Antibody Fv variants against the RNA helicase DbpA

The target is the ATP-dependent RNA helicase DbpA from Pseudomonadota.

Target sequence: MGSEPEWHTLGSLQSGNEAPLVPPMVTLQILGGRKEKIRPGDVLGALTGEAGFTREQVGKITVTDQSTYVAVARDIAADAVRKLSAGKVKGKVVKVRALRD

Starting Fv, numbered sequentially along each chain: VH: QVQLVESGGGVVRPGRSLRLSCAASGFTLSKYHMNWVRQAPGKGLEWVAYIRIKGDVKYYRDSVKGRFTISRDDSKNTLYLQMNSLRTEDTAVYYCAREGYSFGSDSSDYFGMNVWGLGTTVTVSS VL: DIVMTQSPLSLSVTPGEPASISCRSSQSLDFAGRLYAVDWYLQKPGHSPQLLIYLTSERASGVPDRFSGSGSGTEYTLKISRVEAEDVGVYYCMQWLPYPLTFGQGTKLEIK

Modelled complex:
Amino acid sequence: MGSEPEWHTLGSLQSGNEAPLVPPMVTLQILGGRKEKIRPGDVLGALTGEAGFTREQVGKITVTDQSTYVAVARDIAADAVRKLSAGKVKGKVVKVRALRD
Amino acid sequence: QVQLVESGGGVVRPGRSLRLSCAASGFTLSKYHMNWVRQAPGKGLEWVAYIRIKGDVKYYRDSVKGRFTISRDDSKNTLYLQMNSLRTEDTAVYYCAREGYSFGSDSSDYFGMNVWGLGTTVTVSS
Amino acid sequence: DIVMTQSPLSLSVTPGEPASISCRSSQSLDFAGRLYAVDWYLQKPGHSPQLLIYLTSERASGVPDRFSGSGSGTEYTLKISRVEAEDVGVYYCMQWLPYPLTFGQGTKLEIK
């Protein structure tokens, strides 16, 4: 809920005066979509609630009829798969995997 | 049976301190973000402070920064607001509010301040 | 700080008739690929606030389907399709995109 502290500026994460790189996103696939009545807000809420991820670590969410895709920061992808797989989305246990980039 | 109950309000003079408590029952506080929201007499809602799950991030409205401290004691299932250097403009009913979603819940309430306390009144006057 | 401006500030409605409350933000509240960071709360007389709508359009648990929310960018709307006596109170929009969290001024709904 709400925005997290500021992003690092372009000059803060690289040696010397080079701009910092924003961590790349990894797409997670949740096996479930509109047929399971999953909404983008359900996914975001599951990740930013008890799972403890920040809103800035979660990107675009796309819900299709059978699957839901969510971008997450690369450094949290394995943890997000673990926590979503162990928990529930829309009150249901779901299978989750990270897609190769 | 999910409930939040505030206590610790009262009448104090400007410059004094109060500590508000917010006791949670029917759910585990450590699984949620928490907020304090206040309402001055006859006025609207005003957000005061936020504490993230696990207590590692806190935010405050500008008018209370440096004077108020939000904290949580998850072992006691209790949220606190320490209010120092109180001013007359801090006079309000103070609510605690639960935010967010916990795994294992059948609720569809993934966002928002989805449980509110009963409120405790703080009056700061000469 | 993001300013949330509600309109109207007061509304008197005949039971059974629709009601509409708007909320305008001083900045766009779009985030995360077409989600919008606006919630709606109702404070009934003598009671604590209660969540009605989150993420602009999602009804909270126990909220009747006569309540609906919509909006995008800087414009958000709460609609009640058929007002009932129990809907009396003050309605607040709130944004949570950046801190500080900010509420609108409130819209008092009364029954004619």

All structures and outcomes here come from computational prediction, and none has been measured.

Our model suggests that light Y54D greatly hinders recognition of the target. Light Tyr54 is a framework residue with no consistent target contact, yet with Asp there the complex cannot be placed reliably. The contacts do not explain this, though the ring may support the neighbouring loops.

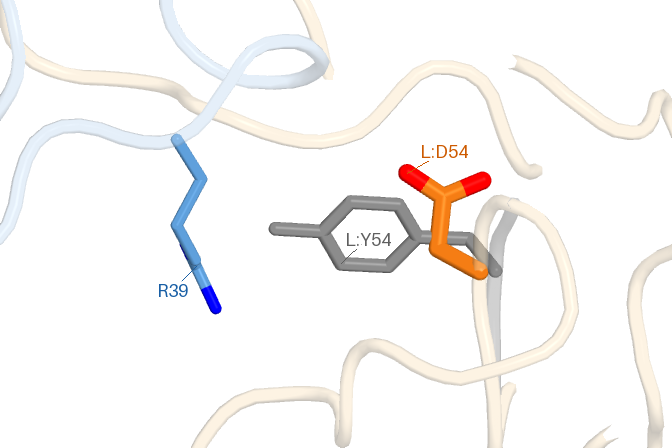
Light Y54D on the parent's pose near target Arg39, with the old side chain gray, the new one orange and target residues blue. Dashes in these pictures mark polar contacts in a single prediction; the description keeps to bonds found in a majority of the models.

Predicted binding strength for heavy F103N with light A32R is lower than for the parent. Heavy Phe103, in CDR-H3, has no regular partner, while light Ala32, in CDR-L1, grazes the target strand from Gly59 to Ile61. The variant's pose is uncertain. Arginine may fit poorly beside target Lys60, but either substitution could be responsible.

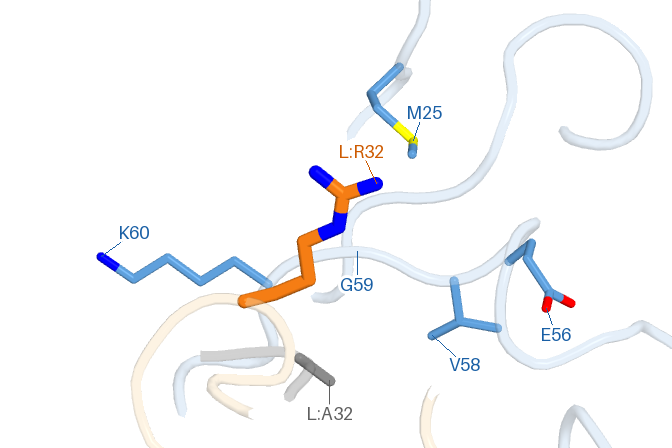
Light A32R with target Glu56, Val58, Gly59 and Lys60.

Under heavy Y110I with light F31Y, modelled binding is severely impaired. In the parent, light Phe31 lies against target Leu44 and Arg55, whereas heavy Tyr110 in CDR-H3 makes no persistent contact. No dependable pose emerges for the variant. A hydroxyl could be costly to bury beside the target leucine, although its effect is not isolated.

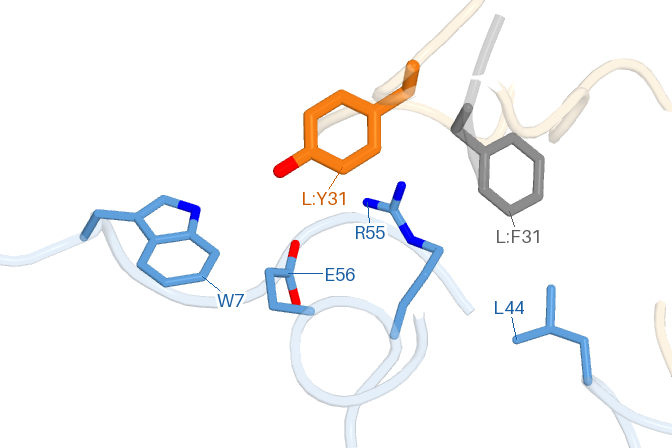
Light F31Y on the parent's pose, with target Leu44, Arg55 and Glu56.

The model suggests that heavy G104S/Y110Q strongly hinders recognition. Neither CDR-H3 residue holds a target contact in the parent, and the variant has no well-defined docking. An altered loop conformation is plausible, since glycine permits backbone angles that serine disfavours.

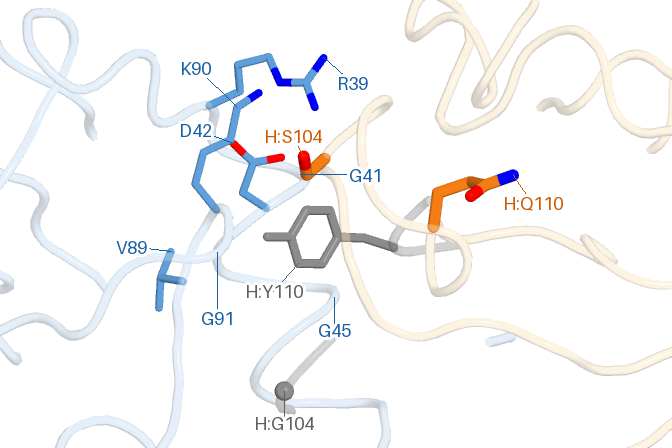
Heavy G104S/Y110Q on the parent's pose, with target Gly41, Asp42, Gly45 and Lys90.

For heavy Y110Q/F111L, computed binding strength seems about level with the parent. The pose shifts, but heavy Leu111 covers the same helical patch as the phenylalanine did, target Gly41, Leu44 and Gly45. The glycines leave an open surface that either hydrophobic side chain can apparently occupy. Heavy position 110 remains without a steady partner, and the parent is retained.

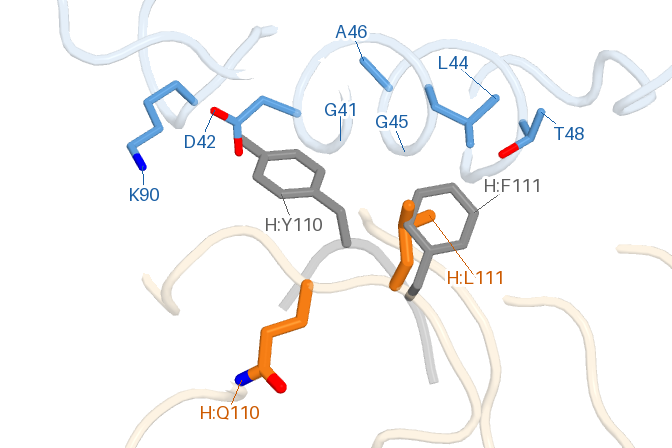
Heavy Y110Q/F111L with target Gly41, Leu44, Gly45 and Ala46.

Binding under heavy F103G with light F31R is predicted to be badly impaired. Heavy Phe103 has no stable contact to lose, but light Phe31 gives up the ring that meets target Leu44 and Arg55, and the pose becomes uncertain. A positive charge beside that target arginine is a likely liability, though the pair leaves the cause open.

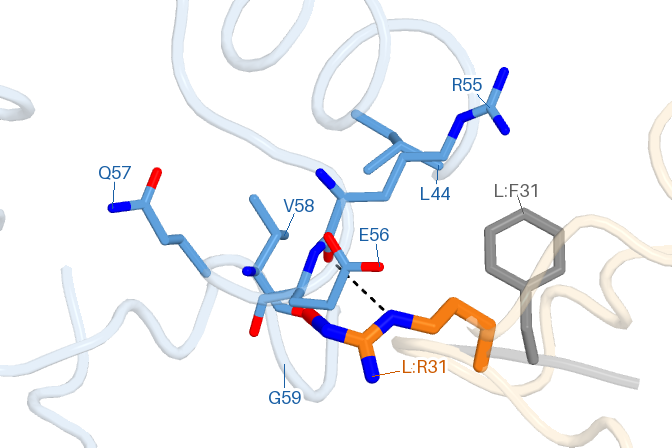
Light F31R with target Leu44, Arg55 and Val58.

Our model indicates that heavy E99L sharply hinders recognition. Heavy Glu99, at the base of CDR-H3, makes no sustained target contact in this parent, and the variant cannot be docked with confidence. The acid may help organise the loop or complement nearby positive charge, but the contacts offer no direct explanation.

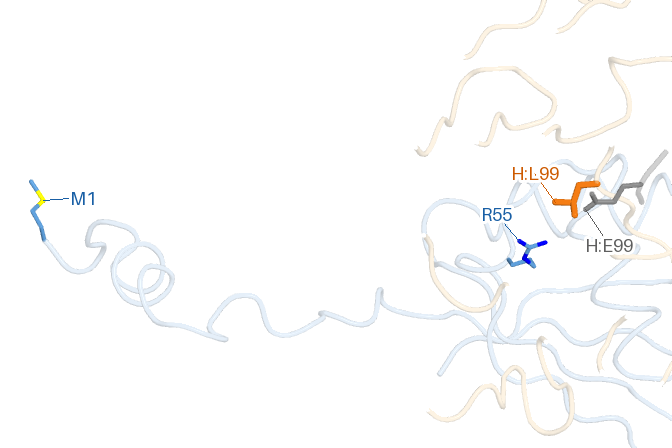
Heavy E99L with target Met1 and Arg55.

Expected binding strength for light L35N is far below the parent's. Light Leu35 in CDR-L1 rests on target Pro40 and Leu44, and with asparagine no reliable pose is found. The two side chains are similar in size, which suggests that this patch needs a nonpolar partner.

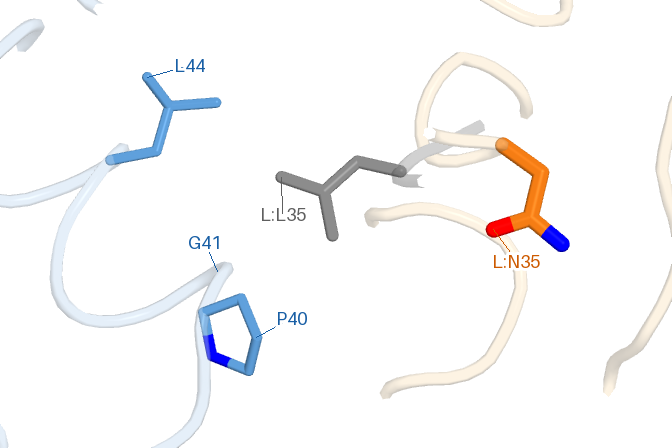
Light L35N on the parent's pose, with target Pro40, Gly41 and Leu44.

Under light E58D/Y99V, predicted binding is impaired. Light Glu58 in CDR-L2 forms a salt bridge with target Arg39, while light Tyr99 in CDR-L3 has no consistent partner. Aspartate keeps the charge but may lack the reach. With two substitutions and an uncertain pose, that remains a guess.

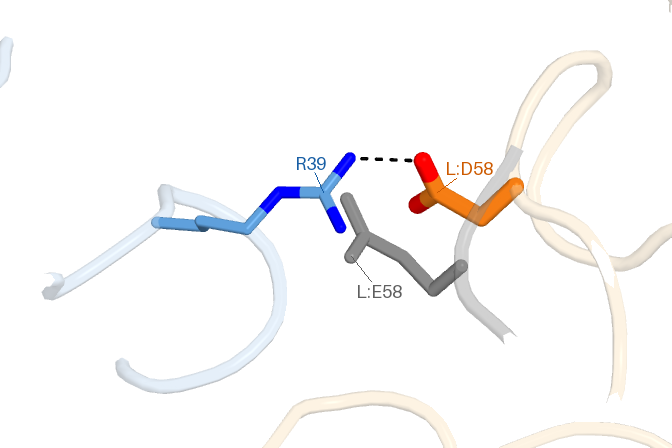
Light E58D with target Arg39.

The model suggests that heavy G112F with light E58W greatly hinders recognition. Tryptophan cannot form the salt bridge to target Arg39, and phenylalanine adds bulk at a CDR-H3 glycine that has no regular target contact. Either could explain why the variant finds no convincing pose.

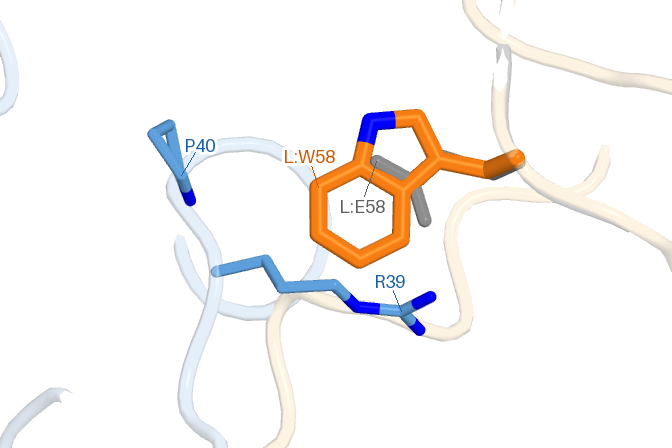
Light E58W on the parent's pose, with target Arg39 and Pro40.

Modelled binding strength for heavy F103G with light R34E is higher than for the parent. Neither original residue engages the target steadily, and now heavy Gly103 brushes target Glu50 while light Glu34, in CDR-L1, brushes target Pro40. The pose shifts, so that heavy Ser102 settles against target Gly49 and heavy Ser105 makes a main-chain hydrogen bond with target Lys90. Heavy Asp106 also comes close to the like-charged target Asp42. Glycine may let CDR-H3 lie closer to the surface, but neither substitution can be credited alone. Both are carried into the new parent.

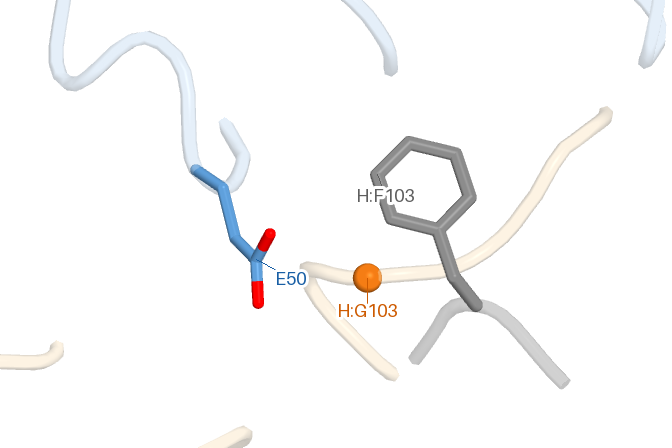
Heavy F103G near target Glu50, with the earlier binder laid onto the new pose.

Under heavy D106K, computed binding is improved. Heavy Asp106 forms a salt bridge with target Lys90, but at the price of sitting near target Asp42. Lysine gives up that bridge while still lying against target Lys90, and relief of the repulsion between the acids probably outweighs the loss. Heavy Ser105 gains packing with target Lys88 and a hydrogen bond to the backbone of target Gly91, while a salt bridge that this parent makes between heavy Glu99 and target Arg55 disappears. The variant becomes the parent.

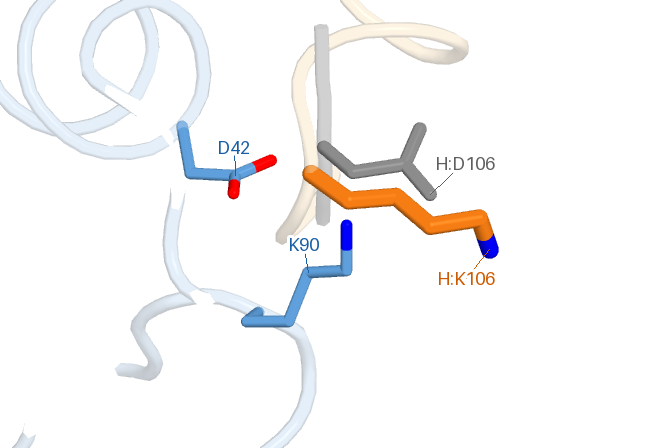
Heavy D106K with target Asp42 and Lys90.

Our model suggests that heavy F111I with light A32L severely hinders recognition. In the current parent, light Ala32 nestles against target Ile61, and their backbones share a hydrogen bond. Leucine may crowd that pairing, while a beta-branched residue at heavy 111 may sit poorly on target Gly41, Leu44 and Gly45. The pose is unresolved, and the two effects cannot be separated.

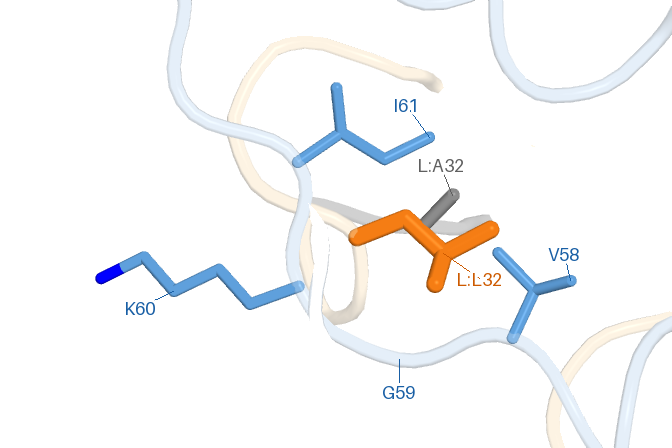
Light A32L with target Val58, Gly59, Lys60 and Ile61.

Predicted binding strength for light A32I alone is much lower than for the parent. Isoleucine lies along target Gly59, Lys60 and Ile61, but the backbone hydrogen bond is gone. Heavy Ser105 also loses target Lys88, and heavy Tyr110 loses a contact it now has with target Ala46. The larger side chain seems to hold the CDR-L1 backbone off the strand, with effects that reach CDR-H3.

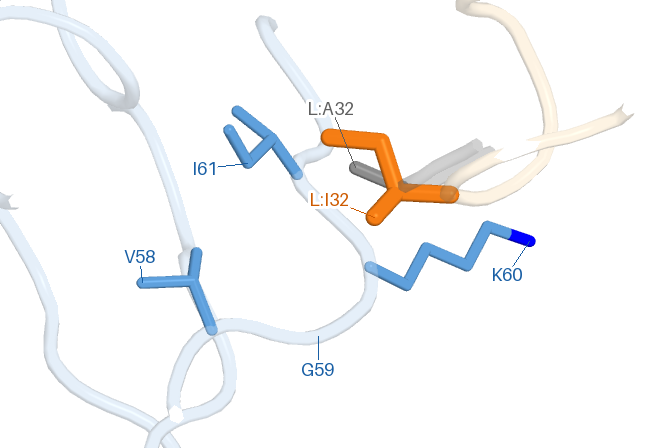
Light A32I with target Val58, Gly59, Lys60 and Ile61.

Binding under heavy R52N/Y110Q is expected to be greatly impaired. Heavy Arg52 in CDR-H2 donates a hydrogen bond to the backbone of target Gly52, whereas the shorter asparagine only skims target Gly52 and Thr54. Heavy Gln110 loses the tyrosine's packing against target Gly45 and Ala46. As the pose shifts, heavy Ile53 and Ser102 release the target loop at Gly49 and Glu50. New contacts join heavy Glu99 to target Arg55, heavy Gly103 to target Lys90 and light Tyr99 to target Glu56, but apparently do not compensate. Each substitution's share is unknown.

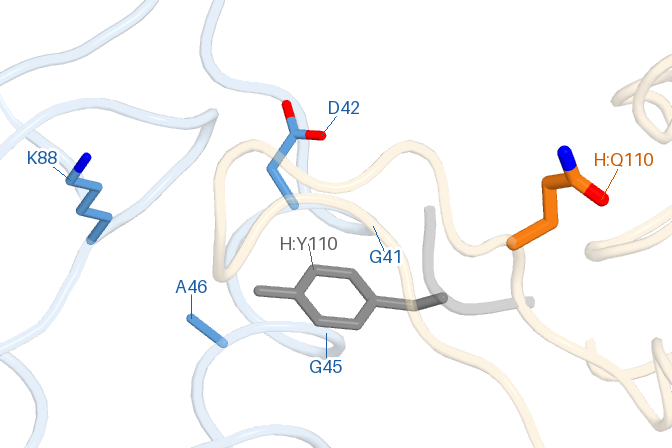
Heavy Y110Q with target Asp42, Gly45, Ala46 and Lys88.

The model indicates that light L35Y strongly hinders recognition. Light Leu35 fits against target Pro40, Gly41 and Leu44, and tyrosine leaves no trustworthy pose. Taken with the asparagine result, this suggests a site that needs both moderate size and nonpolar character.

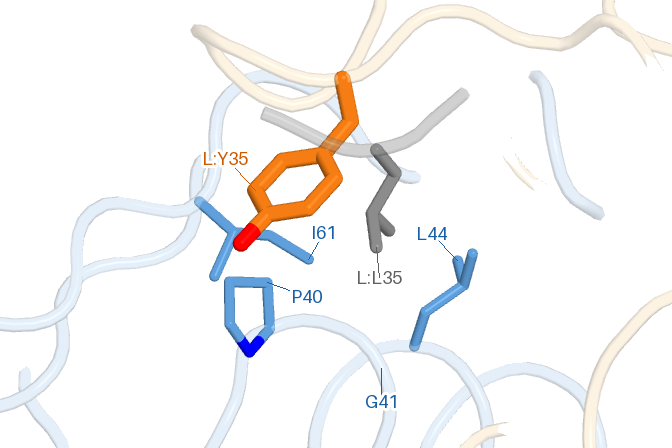
Light L35Y with target Pro40, Gly41, Leu44 and Ile61.

For light A37L, computed binding strength is far higher than for the parent. Light Ala37 in CDR-L1 has no steady target contact, and leucine only just reaches target Arg55. Nearby, however, light Phe31 gains packing against target Val58, and light Ala32 against target Lys60. The benefit is probably indirect, with leucine filling space that helps seat the loop. This substitution is kept.

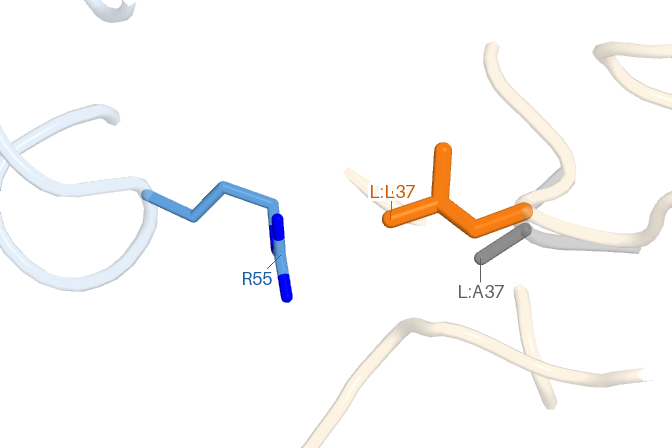
Light A37L with target Arg55.

The best design overall combines heavy F103G/D106K with light R34E/A37L. It is predicted to bind far better than the starting Fv, and its interface is modelled with confidence.

Final sequence: VH: QVQLVESGGGVVRPGRSLRLSCAASGFTLSKYHMNWVRQAPGKGLEWVAYIRIKGDVKYYRDSVKGRFTISRDDSKNTLYLQMNSLRTEDTAVYYCAREGYSGGSKSSDYFGMNVWGLGTTVTVSS VL: DIVMTQSPLSLSVTPGEPASISCRSSQSLDFAGELYLVDWYLQKPGHSPQLLIYLTSERASGVPDRFSGSGSGTEYTLKISRVEAEDVGVYYCMQWLPYPLTFGQGTKLEIK

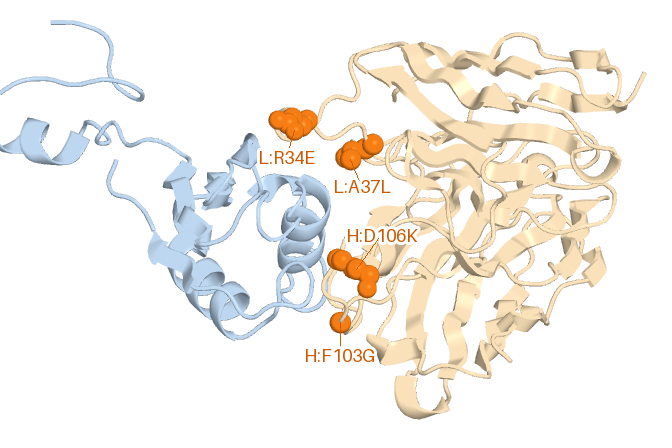
The final complex, with the target pale blue, the binder pale orange and side chains that differ from the start as orange spheres.

The predictions favour hydrophobic cover for the target helix from Pro40 to Ala46, supplied by light Phe31 and Leu35 and heavy Tyr110 and Phe111. Leucine at heavy 111 is tolerated in one paired variant. Light 32 appears to need a small side chain so that its backbone can pair with target Ile61, whereas light 37 does better with leucine than alanine. Light Trp96 adds packing and a backbone hydrogen bond at target Arg55.

Around this core, the favoured contacts are largely polar. Heavy Lys31 pairs with target Glu50, heavy His33 and Arg52 bond to the target backbone, and heavy Ser102, Ser105 and Ser107 engage target Glu50, Lys90 and Asp42 respectively. Lysine is preferred to aspartate at heavy 106, and heavy Gly103 and light Glu34 are favoured as a pair.

The predictions argue against bulk at light 32, polar or oversized residues at light 35 and, less certainly because the substitutions come in pairs, replacing light Phe31, light Glu58 or heavy Arg52. They also favour keeping light Tyr54 and heavy Glu99, which seem to matter even without a steady target contact.